# Substitutions in a nanobody directed at serine acetyltransferase

The nanobody covered a patch of loops and short strands on serine acetyltransferase from Vibrio parahaemolyticus, where hydrophobic side chains lay among charged and polar ones. All structures and effects described here came from computation rather than experiment.

Target sequence: MDIQLLYWFRDHKFKRSTSFQQDKIFYKFNCDINRHTNIHHTVVFPHPVGIVIGSGVTVCENAIIHQNVTLGMKYNENKDFGVIIGAGTRICANSVIVGNVTIGKNCIIGANSIITKDVPDNTVVVGANKIIEKN

Starting nanobody sequence: QVQLVESGGGLVQVGGSLRLSCVVSGSTFSDSTMGWYRQAPGKRREMVADINSNGYTRYAGSVKGRFTISRDNAKKTSYLQMNNVKPEDTGVYYCRLTADKFYWGQGTQVTVSS

The predicted pose of the binder on its target:
């Protein structure tokens, strides 16, 4: 799988007019990968299920994107800079990275993290609980 | 080999303007995101502005409305127009190209004097 999916992502990037190929990834892998993305061909998808990658996202070389990860900026279409994932960074399962965010190189984004701010190079990020009183 | 060369730094008075340039060689440039970062002595390098291949931009809150990032794909050049500069804008300014990985320039000094 991994090499074939990588080539499809690369091809979609260079074939910007083919919504058919985007649909093909959706039906074959249950992943919603926008055709207007820059995903390096060395990126690995160990479990290519439930991945959503929005328009304008860049994923640099040797990054690893796990299942059910969302890289998007749907809320800010007019501010459509997109998410940047630095080289060698691992985005662990169920993490959500949204907004105009850069994740540095060689980071580990722990499972089920919600990231809305830039992360420096060589950083480990873990999910954080936020307790809000119900009144 | 990808190389980034900044120019245009120097001394500028508070409230003044300065334009930085970053010329890129050894890259296709047009598919890449360009950025400007700055580092004051004793502080971490911080993002100032980014511009992606489609022309969309983002800015640090501290410079929004005062600085403008732009690009000229034909010249493989990124620009940072710095208006109404403040003492806190003093630092070394680095350009960054995002392609397969991050590429950095060597930096250009900007000093804001009263």
């Amino acid at each position: 799988m991994d090499i074939q999916l990588l080539y499809w992502f690369r091809d979609h990037k260079f074939k910007r007019s083919t919504s058919f190929q985007q649909d093909k990834i959706f039906y074959k892998f249950n992943c919603d990968i926008n055709r207007h993305t820059n995903i390096h061909h060395t990126v690995v998808f160990p479990h290519p299920v439930g991945i959503v990658i929005g328009s304008g996202v860049t994923v640099c070389e040797n990054a690893i994107i796990h299942q059910n990860v969302t890289l998007g900026m749907k809320y800010n279409e007019n501010k459509d800079f997109g998410v940047i994932i630095g080289a060698g960074t691992r985005i662990c399962a169920n993490s959500v990275i949204v907004g105009n965010v850069t994740i540095g190189k060689n980071c580990i984004i722990g499972a089920n993290s919600i990231i809305t701010k830039d992360v420096p190079d060589n950083t480990v990020v873990v999910g954080a609980n936020k307790i809000i009183e119900k009144n | 080999q990808v190389q980034l060369v900044e120019s245009g730094g120097g001394l500028v008075q508070v409230g003044g303007s300065l334009r930085l340039s970053c010329v890129v060689s050894g890259s296709t440039f047009s598919d890449s995101t360009m950025g400007w970062y700055r580092q004051a002595p004793g502080k971490r390098r911080e993002m100032v502005a980014d511009i992606n291949s489609n022309g969309y931009t983002r800015y640090a809150g501290s410079v929004k409305g005062r600085f403008t990032i732009s690009r000229d794909n034909a010249k493989k050049t990124s620009y940072l127009q710095m208006n109404n500069v403040k003492p806190e804008d003093t630092g070394v300014y680095y350009c960054r190209l995002t392609a397969d990985k991050f590429y950095w320039g060597q930096g250009t000094q900007v000093t804001v004097s009263s």

Residues are numbered sequentially along each chain, not by an antibody scheme. Each variant was made from, and compared with, the best design so far, called the parent.

## T33→V

In the binder's CDR1, T33 rested against the target's F81 and I84. The T33→V substitution sharply decreased predicted affinity.

No reliable binding geometry emerged. Valine is close to threonine in shape and might seem suited to these hydrophobic neighbors, so the lost hydroxyl may have mattered, although the contacts did not show how.

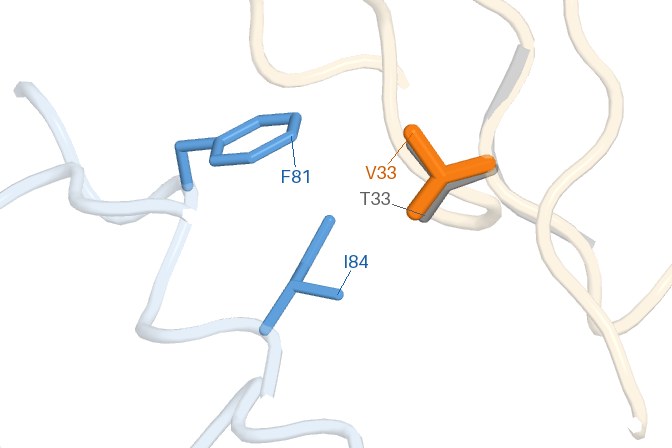
T33→V overlaid on the parent's pose near target F81 and I84, with the old side chain gray, the new one orange and target residues blue. In every panel, a dashed line is a polar contact in that particular model; the description keeps to bonds found in a majority of the models.

## I51→Y and K101→R

The binder's I51, in CDR2, grazed target F81, while K101, in CDR3, lightly touched target C60, E61 and A87. With I51→Y and K101→R, the binder was predicted to hold the target less firmly.

Y51 remained marginal to F81, and R101 formed a salt bridge with E61. That charge pairing was not enough to improve the variant, and the contacts did not reveal which substitution carried the cost.

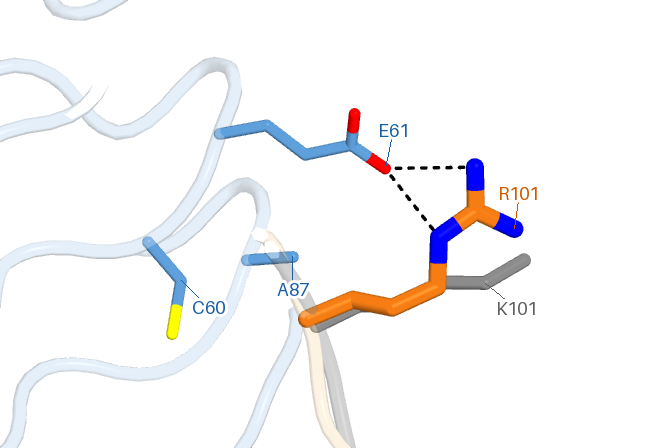
K101→R beside target C60, E61 and A87.

## R58→K and F102→I

In CDR2, the binder's R58 lay against target F81 and N100, hydrogen-bonded to the N100 backbone and to T102, and formed a salt bridge with D118. Its CDR3 residue F102 contacted target I84, G86 and G104. With R58→K and F102→I, the binder likely ranked far below the parent.

The complex could not be modelled with confidence. Lysine keeps the charge but lacks arginine's broad array of hydrogen-bond donors, and isoleucine lacks a flat ring to lay against glycines. Either loss could have been responsible.

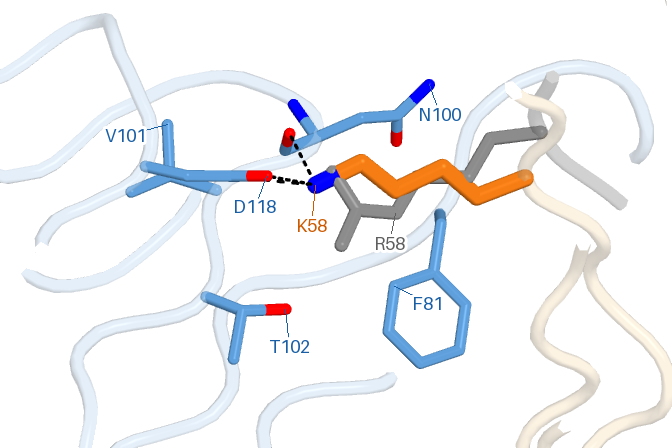
R58→K among target F81, N100, T102 and D118.

## Y56→L and F102→I

The binder's Y56, in CDR2, leaned on target D80, and F102 covered target I84, G86 and G104. After Y56→L and F102→I, the binder showed a large predicted loss in affinity.

Its placement on the target was uncertain. Both substitutions exchanged an aromatic ring for a smaller aliphatic group, perhaps reducing surface contact. F102→I had now featured in two poor variants, but never alone.

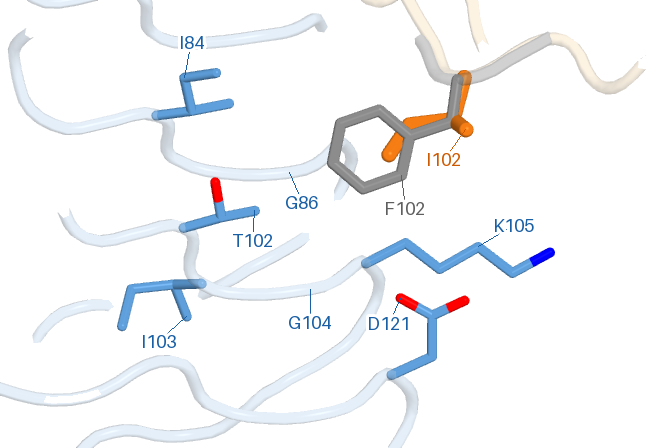
F102→I superimposed on the parent's pose, near target I84, G86 and G104.

## T33→V and N52→D

The binder's T33 touched target F81 and I84, while N52, in CDR2, lay against F81 and hydrogen-bonded to its backbone. Together, T33→V and N52→D greatly decreased computed affinity.

No dependable pose was found. Aspartate would remove an amide donor and bring negative charge near target D80, but T33→V had been as damaging alone, so the effect of N52→D remained unknown.

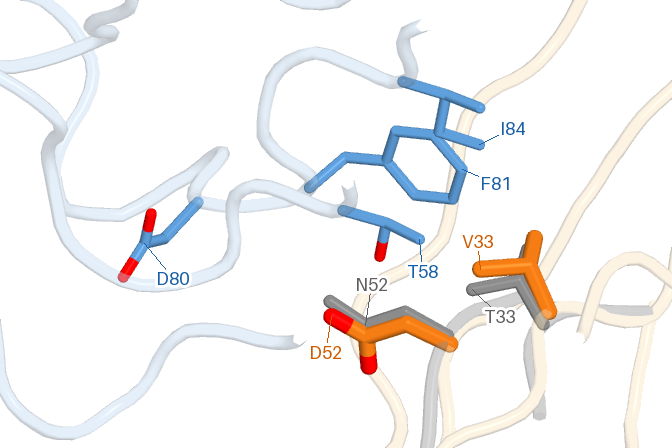
N52→D and T33→V overlaid on the parent's pose beside target D80, F81 and I84.

## D100→P

The binder's D100, in CDR3, contacted target H40 and E61 and shared a backbone-to-backbone hydrogen bond with E61, despite their neighboring negative charges. With D100→P, the binder was expected to hold the target much less firmly.

The model gave no settled arrangement. Proline removes the like charge, but it also lacks a backbone NH and restricts the loop, which plausibly disrupted the pairing with E61.

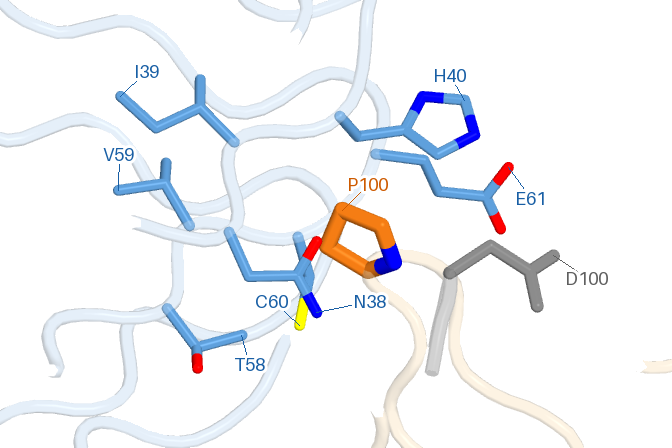
D100→P near target H40, C60 and E61.

## T98→V and D100→P

In CDR3, the binder's T98 brushed target T58, C60 and I84, while D100 touched target H40 and paired with the E61 backbone. With T98→V and D100→P, the binder likely ranked far beneath the parent.

The binding mode was again unresolved. Proline alone had produced the same outcome, so this variant said little about valine.

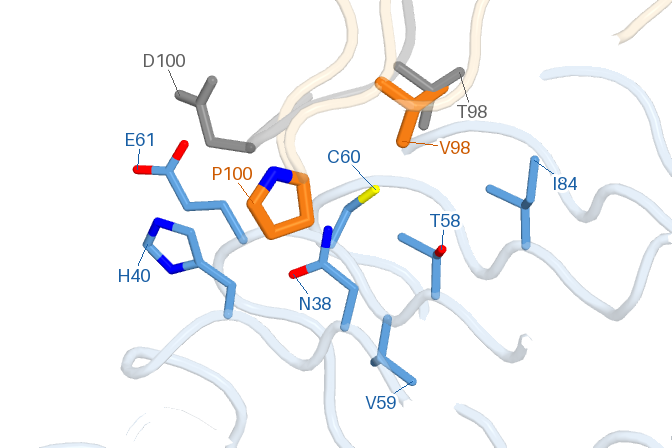
D100→P and T98→V with target H40, T58, C60, E61 and I84.

## N52→T and N54→I

The binder's N52 contacted the target's F81 and bonded to its backbone, while nearby N54 only skimmed target R16. After N52→T and N54→I, the binder showed a steep drop in predicted affinity.

No convincing complex formed in the model. The shorter threonine may not have reached the F81 backbone, or isoleucine may have strained the CDR2 loop; the two were not separated.

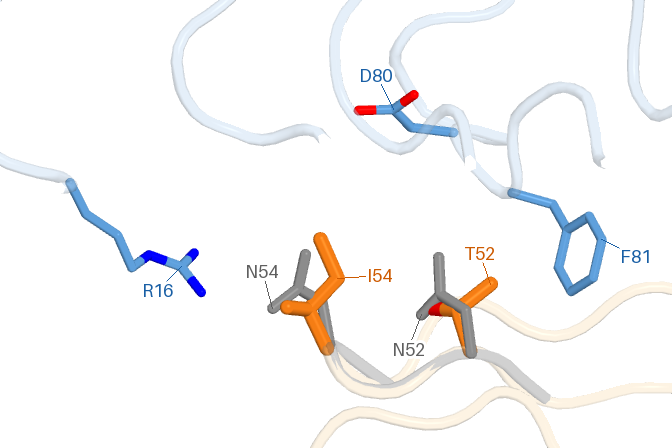
N54→I and N52→T placed on the parent's pose near target R16, D80 and F81.

## R58→H

The binder's R58 linked target F81, N100, T102 and D118 through packing, hydrogen bonds and a salt bridge. The R58→H substitution strongly decreased predicted affinity.

The binder had no well-defined position. Histidine is shorter and mostly uncharged at neutral pH, so it probably could not sustain this network. The result agreed with the earlier lysine variant and isolated the importance of position 58.

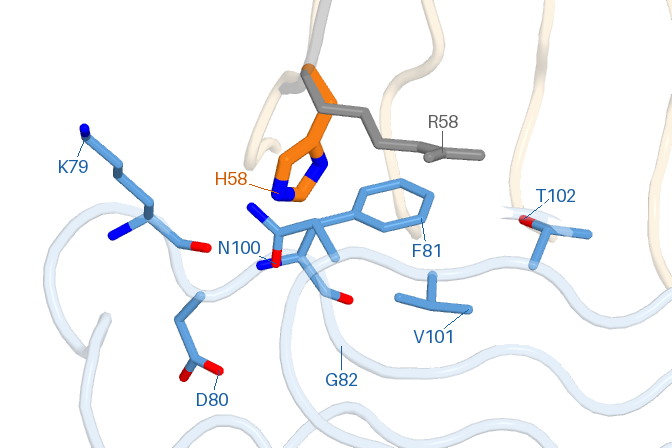
R58→H overlaid on the parent's pose near target F81, N100 and T102.

## D100→K and F102→Y

The binder's D100 sat against target H40 and the like-charged E61, and F102 lay over target I84, G86 and G104. With D100→K and F102→Y, the binder was predicted to hold the target far less firmly.

No trustworthy pose remained to inspect. Lysine might have complemented E61, but any such benefit did not show. It may have altered the loop, or the tyrosine hydroxyl may have crowded the glycine surface.

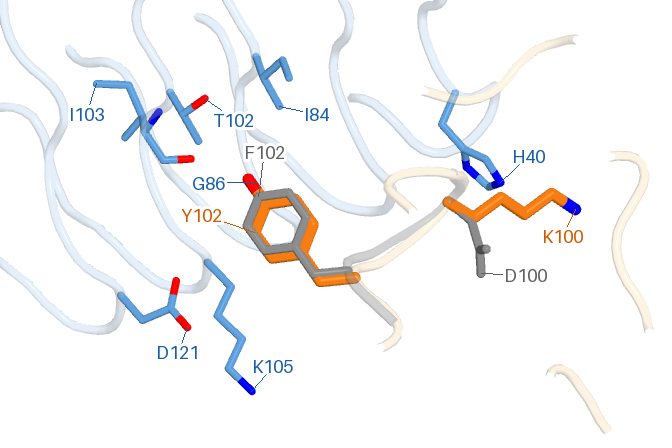
F102→Y and D100→K superimposed on the parent's pose near target H40, I84 and G86.

## I51→R and R96→K

The binder's I51 made only glancing contact with target F81, as did R96, in CDR3, with target I84 and T102. With I51→R and R96→K, the binder likely ranked above the parent, and this variant became the new parent.

R51 had no persistent target contact, and K96 just reached T102. The contacts did not explain the gain, and neither substitution could be credited alone.

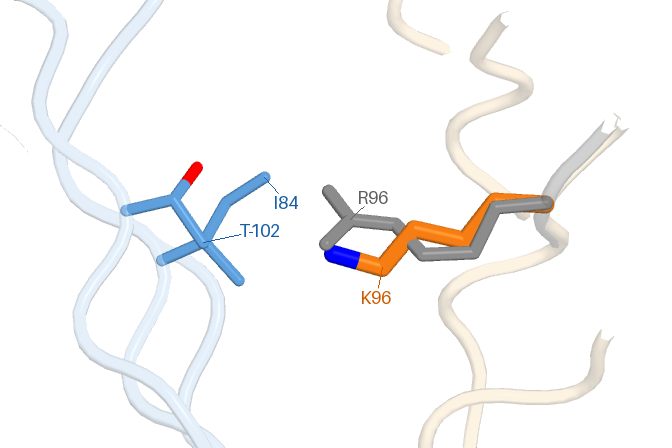
R96→K beside target I84 and T102.

## D31→N

In the new parent, the binder's CDR1 residue D31 formed a salt bridge with target R16. After D31→N, the binder showed a large loss in computed affinity.

The modelled pose was unreliable. Asparagine preserves aspartate's size but not its charge, suggesting that attraction to R16 helped position this parent.

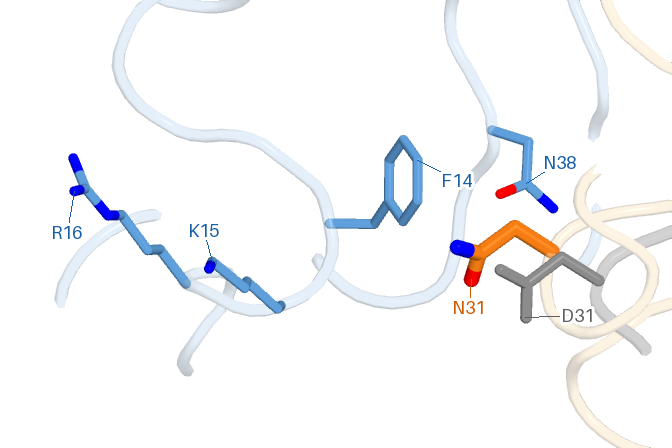
D31→N near target K15 and R16.

## N52→M

In this parent, the binder's N52 nestled against target F81. The N52→M substitution severely decreased predicted affinity.

No clear binding mode was obtained. Methionine can pack well against aromatic rings, so the result suggested that this position needed asparagine's particular size and polarity rather than more hydrophobic surface.

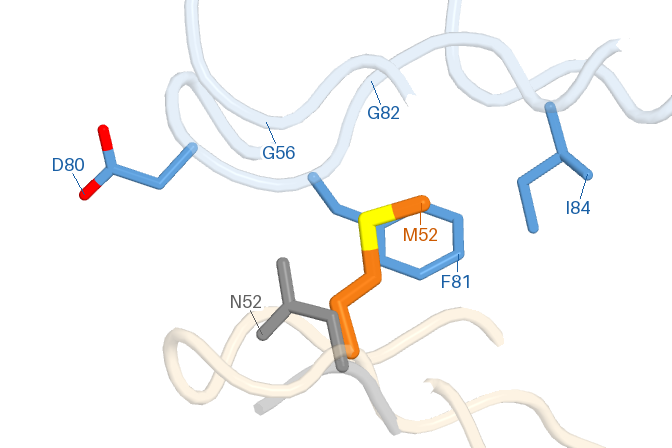
N52→M overlaid on the parent's pose near target D80, F81 and I84.

## N52→S and T57→K

The binder's N52 adjoined target F81, whereas T57, also in CDR2, had no lasting target contact. With N52→S and T57→K, the binder was expected to hold the target much more weakly.

The complex was poorly determined. Serine may have been too small to fill asparagine's place, consistent with the other replacements there, although a cost from lysine could not be excluded.

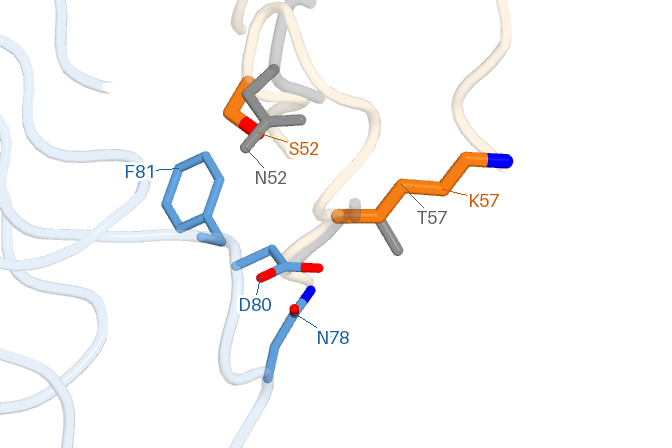
N52→S and T57→K placed on the parent's pose near target N78, D80 and F81.

## T98→V

In the current parent, the binder's T98 rested on target I84. With T98→V, the binder likely ranked above the parent, and the substitution was retained.

V98 kept that contact. Replacing a hydroxyl with a methyl group probably gave I84 a better hydrophobic partner without adding much bulk. The earlier poor result with this substitution was therefore most likely due to the accompanying proline.

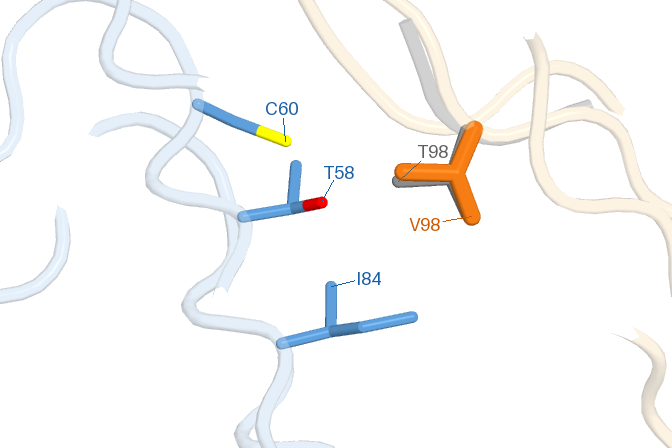
T98→V beside target T58, C60 and I84.

## What the target favored

The best design carried I51→R, R96→K and T98→V. It had a confidently modelled interface and was predicted to bind far better than the starting nanobody.

Final sequence: QVQLVESGGGLVQVGGSLRLSCVVSGSTFSDSTMGWYRQAPGKRREMVADRNSNGYTRYAGSVKGRFTISRDNAKKTSYLQMNNVKPEDTGVYYCKLVADKFYWGQGTQVTVSS

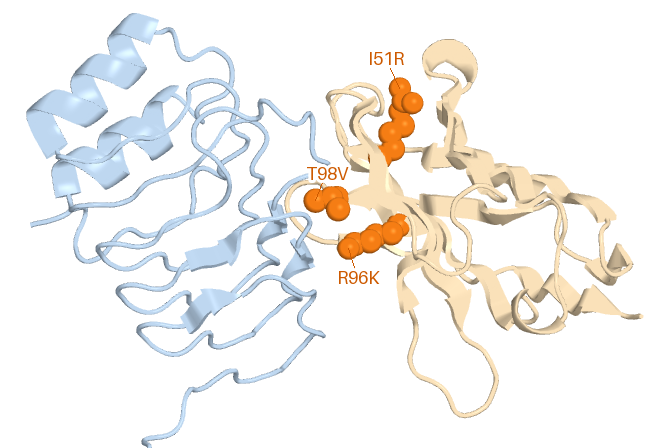
The final complex, with the target pale blue, the binder pale orange and side chains differing from the start shown as orange spheres.

The predictions favored close packing around the target's F81 and I84. The binder met F81 with T33, D50, N52 and R58, and I84 with T33, V98 and F102. Position 98 preferred a small hydrophobic side chain, whereas position 33 preferred threonine to valine and position 52 fared best with asparagine.

Around this center, the models favored arginine at binder position 58, reaching target N100, T102 and D118, and a backbone at binder position 100 able to pair with target E61. They also supported an acidic residue at binder position 31, although its salt bridge to target R16 was not evident in the final model. The binder's aromatic Y56 and F102 appeared worth keeping, but were changed only in combination.

The clearest substitutions to avoid, on these predictions, were D31→N, T33→V, N52→M, R58→H and D100→P. Gains came from CDR positions that initially had only slight contact, while the established interface was left intact.